# Designing a minibinder against the exposed tryptophan of a PIN-family toxin

A tryptophan in a loop dominates this site. It stands beside phenylalanines, with an asparagine next to it and lysines and an arginine not far away. A binder therefore has to cover a large aromatic surface while also satisfying polar groups at its edge.

The target is a putative toxin component of a bacterial toxin-antitoxin system, from the PIN family, whose members are typically RNA-cutting enzymes. The binder is a 70-residue minibinder. All structures and binding effects described here were computed, not measured, and whether any of these designs really binds is unknown.

Target sequence: MQGTEVKRIVLDTNVTVSAFFWNGNSRKIYELAKRNKIKILYSKEIEAELIRVLSYKKFGLSPHEIIPLVNDFRKTATLINIKSKIHIIKEDPTDNIFIECAINGKAKYIISGDHHLLEQKNFQGIDILKPKDFLEF

Starting binder sequence: MSERERRLAMGIRVGMNLVADYERETGVPPDKDTVKRILMKYLGFEDDDADVLAALVMAELAEERRRRRR

Predicted starting complex, target first:
């Protein structure tokens, strides 16, 4: 019964950000979630990181511009309660929030453009892919 | 204006802000390859997307320089 109908994925923050600002592969993935063809998962920690990145002074975004983006993300993605923190690899604390969410939410994929995350390729059965590689499935 | 157009306009504006930040920090205007790297670093663009947006940002920079000429 189960298998491949609705893929559960986690996006790193930069993939989410690029979906807001460009009509590329990250946006195509985001649109799939809006149409319920996939489920994008997030945690409170991922939401906090998204707000922090969007608030970067050099982006020049106002609260009026940031709030609708975050609200759209909350409507598009599914919140996962983080219950277990044990056995998280602590090579990079920022990377841990995505892996933790993927484990707790039973995601099969993490979508990332970050070289550091991509070098891991797979973590405990979770595949780490670029947006383009995910869309080719 | 469509949502696609609004996203592009916002992307170009953020790109321009990142270029202004780079110029302020380093004292020199970036070339296209540098703009591309900045976009990949801060906005998470894949190589092909960053290449296109960097070209758009560079075109806007060139237009601004022409407007500033006497």
């Amino acid at each position: 019964m189960q298998g491949t109908e609705v893929k559960r994925i986690v996006l790193d923050t930069n993939v989410t950000v690029s979906a807001f600002f460009w009509n590329g592969n990250s946006r195509k993935i985001y649109e799939l979630a809006k149409r319920n063809k996939i489920k994008i998962l997030y945690s409170k920690e991922i939401e906090a990181e998204l707000i922090r990145v969007l608030s970067y002074k050099k982006f020049g975004l106002s609260p009026h511009e940031i709030i609708p983006l975050v609200n759209d993300f909350r409507k598009t993605a599914t919140l996962i309660n983080i219950k277990s923190k044990i056995h998280i690899i602590k090579e990079d604390p920022t990377d841990n929030i995505f892996i933790e969410c993927a484990i707790n939410g039973k995601a099969k994929y993490i979508i990332s453009g970050d070289h550091h995350l991509l070098e891991q390729k797979n973590f405990q059965g979770i595949d780490i892919l670029k947006p383009k590689d995910f869309l080719e499935f | 204006m469509s949502e696609r157009e609004r996203r592009l306009a916002m992307g170009i504006r953020v790109g321009m802000n990142l270029v202004a930040d780079y110029e302020r920090e380093t004292g020199v205007p970036p070339d296209k390859d540098t703009v591309k790297r900045i976009l990949m670093k801060y906005l998470g663009f894949e190589d092909d997307d960053a290449d296109v947006l960097a070209a758009l940002v560079m075109a806007e920079l060139a237009e601004e320089r022409r407007r500033r000429r006497r």

The tryptophan is target Trp22, flanked by Phe20, Phe21 and Asn23. In the starting model, binder helices 1 and 3 both contacted Trp22, while helix 1 also ran past target Phe59 and Lys58. Each mutant below was built on the running best at that point and compared with it.

## Met10→Leu

Binder Met10, on helix 1, lay against target Phe21 and Leu61. This substitution kept a greasy side chain but changed its shape.

Predicted affinity increased, and the mutant became the running best. Leu10 still met target Phe21 but no longer Leu61. With fewer contacts than before, the interface doesn't explain the gain.

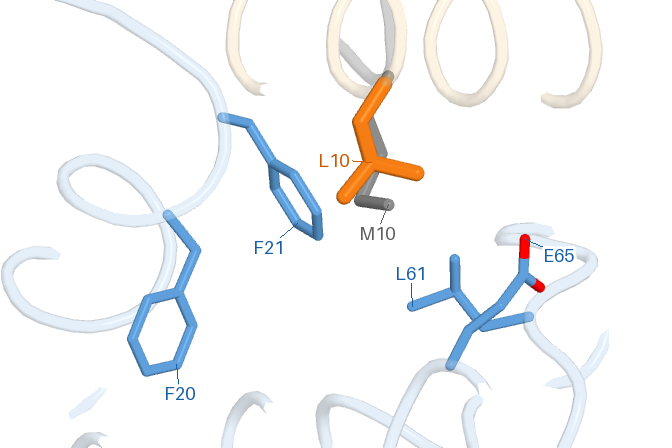
Close-up of Met10→Leu, with the old side chain in gray, the new one in orange and target residues, including Phe21 and Leu61, in blue. Here and below, any dashes link polar atoms that lie close in one sampled model; the text follows the consensus of the predictions, so the two can differ.

## Leu43→Gln

Binder Leu43, on helix 2, sat against target Phe21 and Phe59. Glutamine is of similar size but carries a polar amide.

The mutant was predicted to bind far worse, so the running best stayed in place. The model no longer placed the binder reliably, leaving no new contacts to interpret. A likely reason is that a polar group was poorly suited to a spot between two phenylalanines.

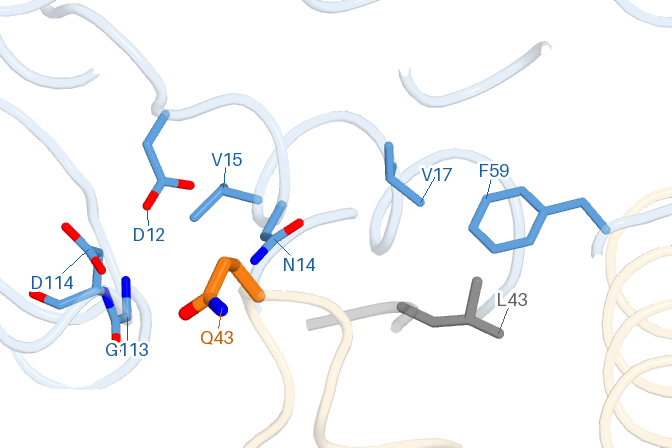
Close-up of Leu43→Gln laid onto the earlier design's pose, near target Val17 and Phe59.

## Leu10→Trp

Position 10 came up again, now with leucine touching target Phe21. Tryptophan offered aromatic surface, but in a much bulkier side chain.

Computed binding went down sharply, and the substitution was dropped. Again the predicted placement was too uncertain for contacts to be read. The added bulk may simply not have fitted on this face of helix 1.

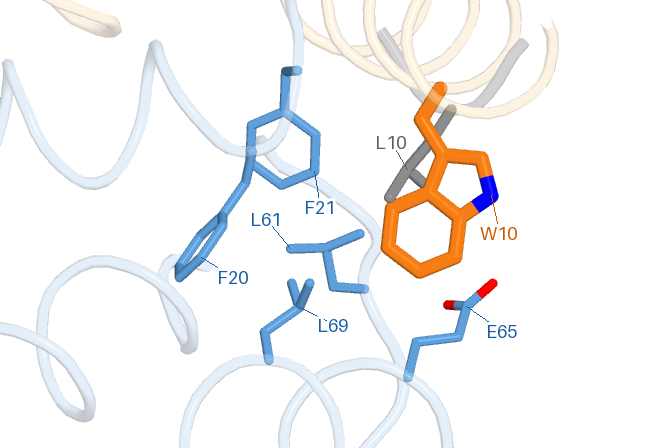
Close-up of Leu10→Trp, with target Phe20, Phe21 and Leu61 among the residues drawn.

## Leu10→Ala with Phe45→Glu

This mutant carried two substitutions. Leu10 touched target Phe21; binder Phe45, in the loop after helix 2, touched target Ser18, Phe21 and Trp22. One change shortened a greasy side chain, and the other replaced an aromatic ring with a negative charge.

It scored far below the running best, which was kept. No trustworthy pose emerged. Both changes removed greasy surface facing target aromatics, which probably hurt, but the pair can't show which mattered more.

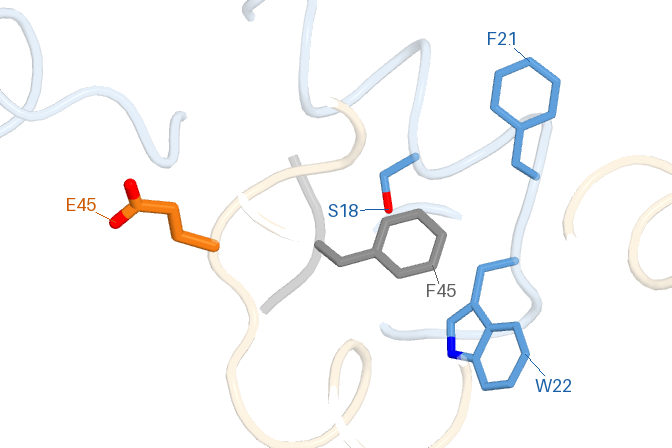
Close-up of Phe45→Glu laid onto the earlier design's pose, with target Ser18, Phe21 and Trp22.

## Leu43→Ile

Back on helix 2, Leu43 still bridged target Phe21 and Phe59. Isoleucine has the same size and greasiness, with its branch in a different place.

Predicted binding was essentially unchanged, and the running best stayed as it was. Ile43 kept both phenylalanines and added target Val17 and Ser18. Elsewhere, binder Asp21 lost its salt bridge with target Lys58, and Tyr42 lost its contact with Phe59. These gains and losses may have roughly cancelled.

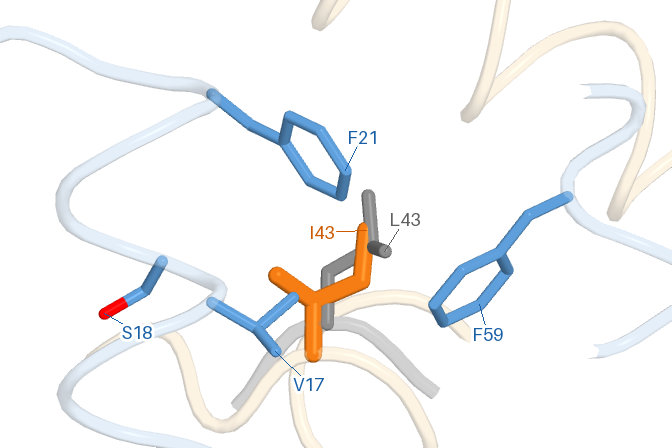
Close-up of Leu43→Ile, with target Val17, Ser18, Phe21 and Phe59.

## Leu8→Asn

Binder Leu8, on helix 1, rested on target Trp22. Asparagine gave up greasy surface for a polar amide.

The mutant was predicted to bind far better and became the running best. Asn8 stayed against Trp22 and added hydrogen bonds to target Asn23, at both its side chain and its backbone. Binder Asp48 also gained a hydrogen bond to target Asn25. The likely reason is that the amide could satisfy polar groups beside the tryptophan without abandoning the ring.

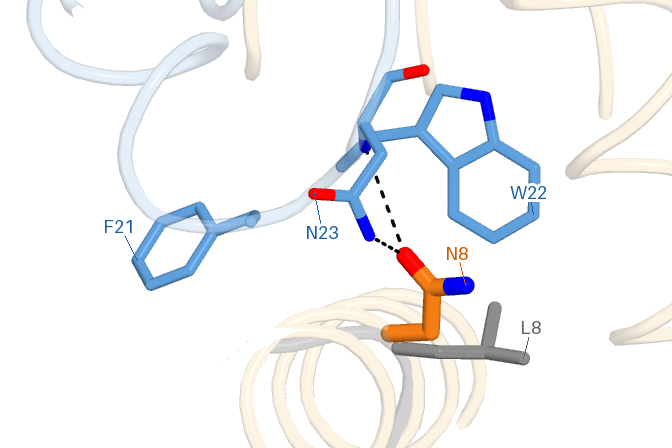
Close-up of Leu8→Asn, with target Phe21, Trp22 and Asn23.

## Arg7→Tyr

Next door on helix 1, binder Arg7 reached across target Phe20, Phe21 and Trp22 and hydrogen-bonded to Asn23. It also lay close to target Arg27, a like charge. Tyrosine removed that clash of charges but brought a ring instead of a long, charged chain.

Computed binding fell steeply, and Arg7 was retained. Tyr7 kept only target Phe20 and Arg27. The hydrogen bond from position 7 to Asn23 was gone, as were those from Arg4's backbone and Asn8 to the same residue's side chain. Losing this polar network probably outweighed any relief from the like charges.

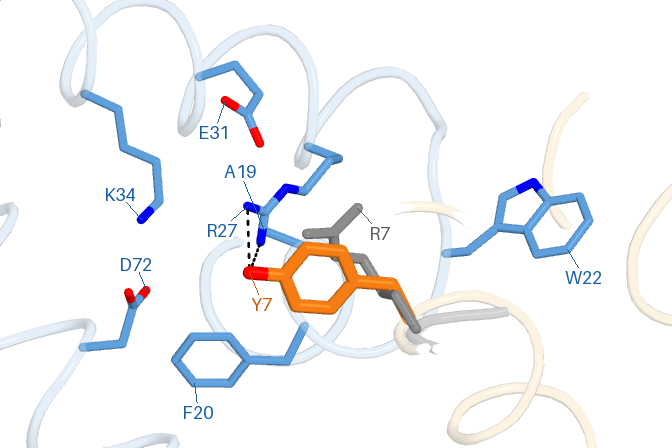
Close-up of Arg7→Tyr, with target Phe20, Trp22 and Arg27 among the residues drawn.

## Leu10→Ile

In the running best, Leu10 contacted target Phe21. Isoleucine changed only where the side chain branches.

Predicted affinity decreased, and leucine stayed. Ile10 still touched Phe21, and the backbone of neighboring Gly11 gained a hydrogen bond to Phe21's backbone. Binder Tyr42 lost its hydrogen bond to target Lys58. The contacts don't clearly account for the drop; since size and greasiness were matched, side-chain shape may matter here.

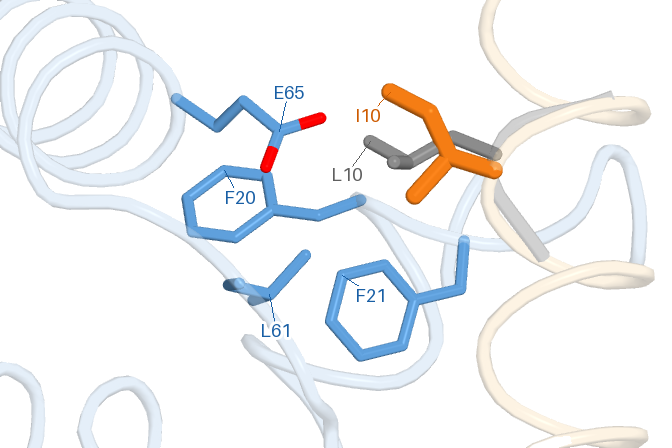
Close-up of Leu10→Ile, with target Phe20, Phe21 and Leu61 among the residues drawn.

## Asp49→Gly with Leu53→Ser

These substitutions both fell on helix 3. Binder Asp49 touched target Trp22 and Gly24 and hydrogen-bonded to the backbone of Asn25; Leu53 lay against Trp22. Glycine removed a side chain entirely, and serine swapped a greasy one for a small polar one.

This mutant scored far below the running best, which didn't change. Gly49 made no lasting contact with the target. Ser53 stayed near Trp22 and hydrogen-bonded to it, while Arg4 lost its contacts with target Asn23 and moved close to Arg27. Losing Asp49's interactions may have contributed, but the two changes can't be separated.

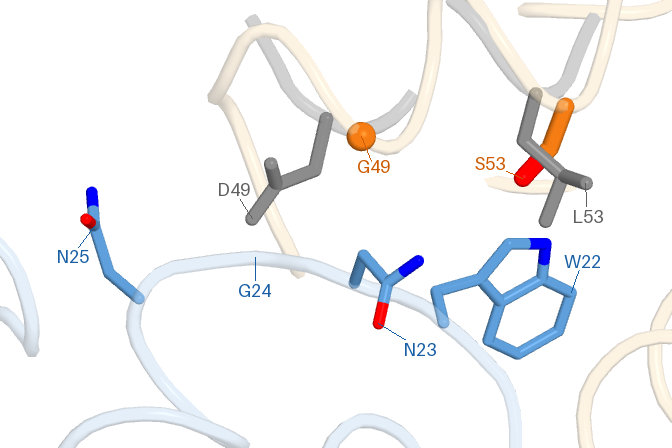
Close-up of Asp49→Gly and Leu53→Ser, with target Trp22, Asn23, Gly24 and Asn25.

## Arg4→Ala with Val52→Glu

Here one substitution sat near the start of helix 1 and the other on helix 3. Binder Arg4 touched target Asn23 and hydrogen-bonded to it through its backbone; Val52 rested on Trp22. The pair removed a positive charge and added a negative one.

Predicted binding was improved, and the double mutant became the running best. Ala4 kept the backbone hydrogen bond, which doesn't depend on the arginine side chain, and Glu52 still lay against Trp22. Asp48 lost its hydrogen bond to target Asn25. The contacts don't explain the gain, and neither substitution can be credited alone.

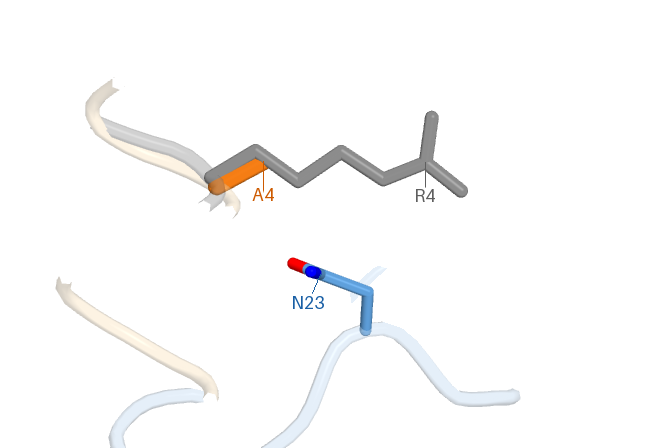
Close-up of Arg4→Ala, with target Asn23.

## Asp21→Ala

Binder Asp21, toward the far end of helix 1, formed a salt bridge with target Lys58. Alanine took away the charge.

Predicted binding was about the same, so the running best was left alone. Ala21 still touched Lys58, and binder Glu25 picked up a salt bridge with that lysine. Tyr42 let go of Lys58 and moved against target Tyr56. Glu25's replacement charge may have covered for the loss.

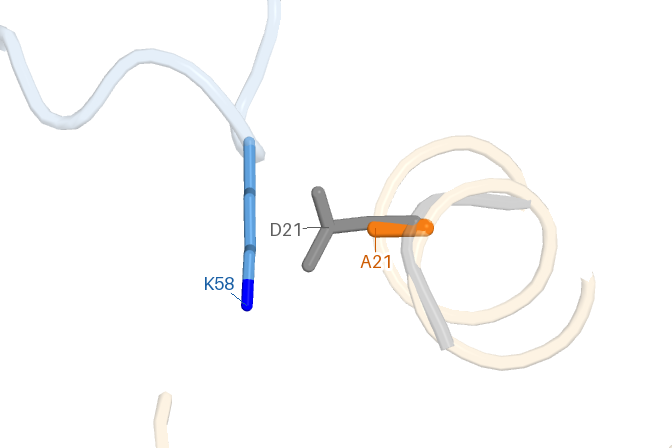
Close-up of Asp21→Ala, with target Lys58.

## Asp49→Trp

Asp49 returned on its own, still beside target Trp22 and Gly24 and hydrogen-bonded to Asn25's backbone. Tryptophan replaced a compact charged side chain with a large aromatic one.

The mutant was predicted to bind far worse, and aspartate remained. Trp49 did reach target Ser18, Trp22 and Gly24, but the bond to Asn25 vanished. Asn8 lost its hydrogen bond to Asn23's backbone, and Phe45 came away from Phe21. The extra bulk probably disturbed neighbors that were already well placed.

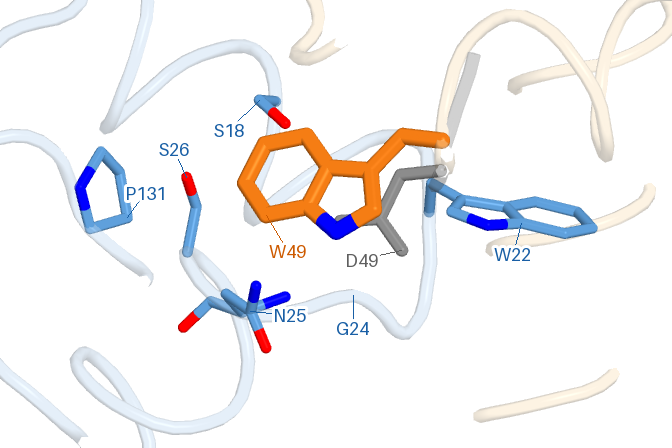
Close-up of Asp49→Trp, with target Ser18, Trp22, Gly24 and Asn25 among the residues drawn.

## Ile38→Leu

Binder Ile38, on helix 2, had no steady contact with the target. Leucine is equally greasy and the same size.

Computed binding held level, and the substitution wasn't carried forward. Leu38 made no steady target contact either. So mild a change away from the interface would plausibly have little effect.

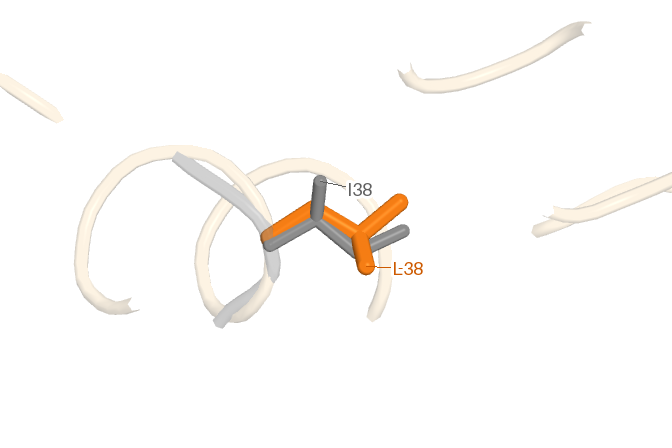
Close-up of Ile38→Leu, with no target residue near enough to be drawn.

## Tyr42→Leu

Binder Tyr42, on helix 2, lay along target Lys58 and hydrogen-bonded to it. Leucine kept some greasy surface but lost the hydroxyl and the ring.

The mutant scored level with the running best, which stayed put. Leu42 made only light contact with target Asn14, Lys58 and Phe59, while Gly11's backbone gained a hydrogen bond to Phe21's. The bond to Lys58 apparently carried little weight in the prediction.

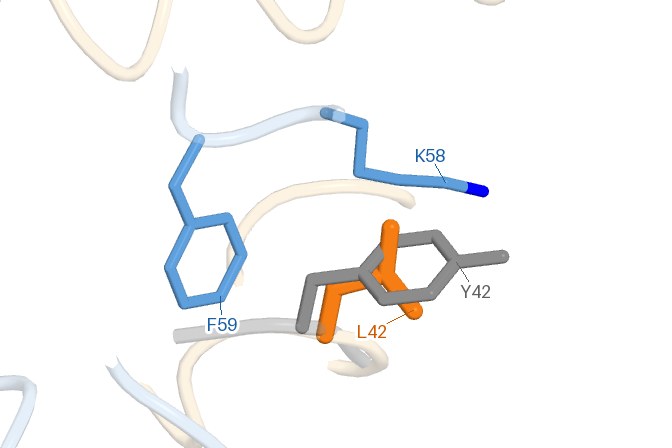
Close-up of Tyr42→Leu, with target Lys58 and Phe59.

## Leu53→Ala

Leu53 was now changed alone. It sat on helix 3 against target Trp22, and alanine trimmed it to a small greasy stub.

Predicted affinity increased, and this mutant became the running best. Ala53 still touched Trp22, binder Ile12 now reached the same ring, and Tyr42 regained Phe59. In exchange, Asp49 lost Gly24 and its bond to Asn25's backbone, and Glu46 lost contact with target Lys132. The smaller side chain may have let the helices settle better around the tryptophan.

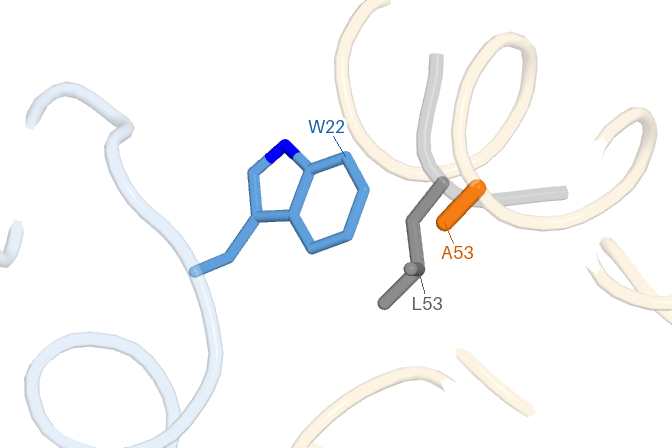
Close-up of Leu53→Ala, with target Trp22.

## Ile12→Val

Binder Ile12, on helix 1, now pressed against target Trp22. Valine is also greasy, but slightly smaller.

Computed binding dropped heavily, and isoleucine was kept. Val12 only grazed Trp22; binder Leu56 gained contact with that ring, while Tyr42 lost Phe59. Less greasy surface against Trp22 may be part of the reason, though the contacts hardly explain so large a fall.

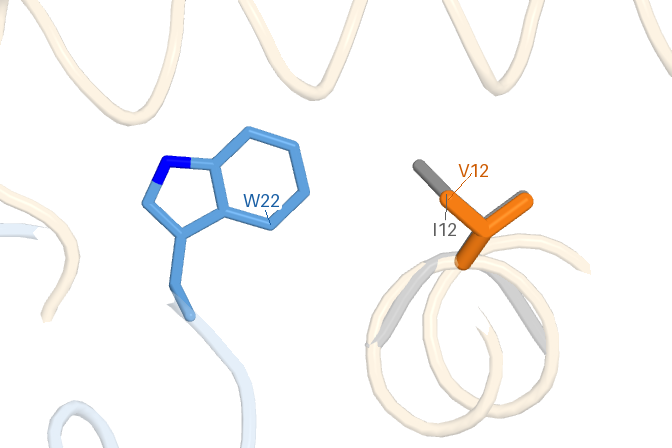
Close-up of Ile12→Val, with target Trp22.

## The overall best design

The best design was the Leu53→Ala mutant, which also carried Met10→Leu, Leu8→Asn, Arg4→Ala and Val52→Glu. It was predicted to bind far better than the starting design.

Final binder sequence: MSEAERRNALGIRVGMNLVADYERETGVPPDKDTVKRILMKYLGFEDDDADEAAALVMAELAEERRRRRR

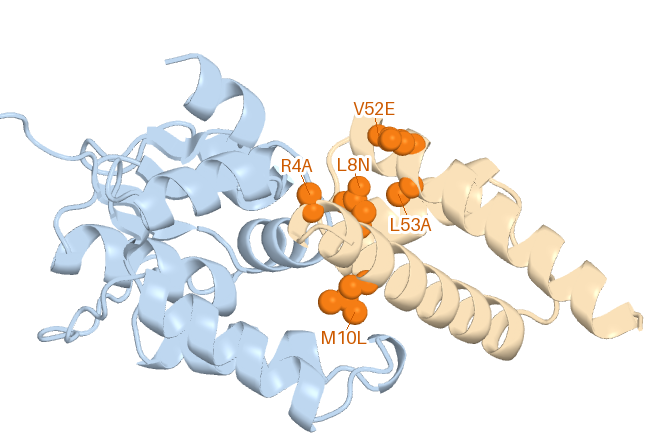
The whole final complex, with the target in pale blue, the binder in pale orange and the side chains that differ from the start as orange spheres.

## What this target wants from a binder

The predictions favor surrounding target Trp22 with side chains of carefully chosen size. Position 12 wanted isoleucine rather than valine, while position 53 did better with alanine than leucine. Serine at 53 was tried only alongside the loss of Asp49, so it remains unjudged.

Beside the tryptophan, target Asn23 rewards polar partners. Asparagine at position 8 gave the clearest predicted gain, and arginine at 7 was much preferred to tyrosine, despite target Arg27 nearby. At position 49, the predictions favor keeping aspartate and avoiding tryptophan; glycine also accompanied a large loss, but only in a pair.

Against target Phe21 and Phe59, the advice is to stay greasy. Leucine or isoleucine served at position 43, whereas glutamine did not. Position 10 was fussier: leucine was predicted to beat methionine, isoleucine and tryptophan. Removing greasy surface at 10 and 45 together was costly, though the share of each is unknown.

Around target Lys58 there is more freedom, since single changes at Asp21 and Tyr42 made little predicted difference. Alanine at 4 and glutamate at 52 are worth keeping as a pair, because their separate effects were never resolved.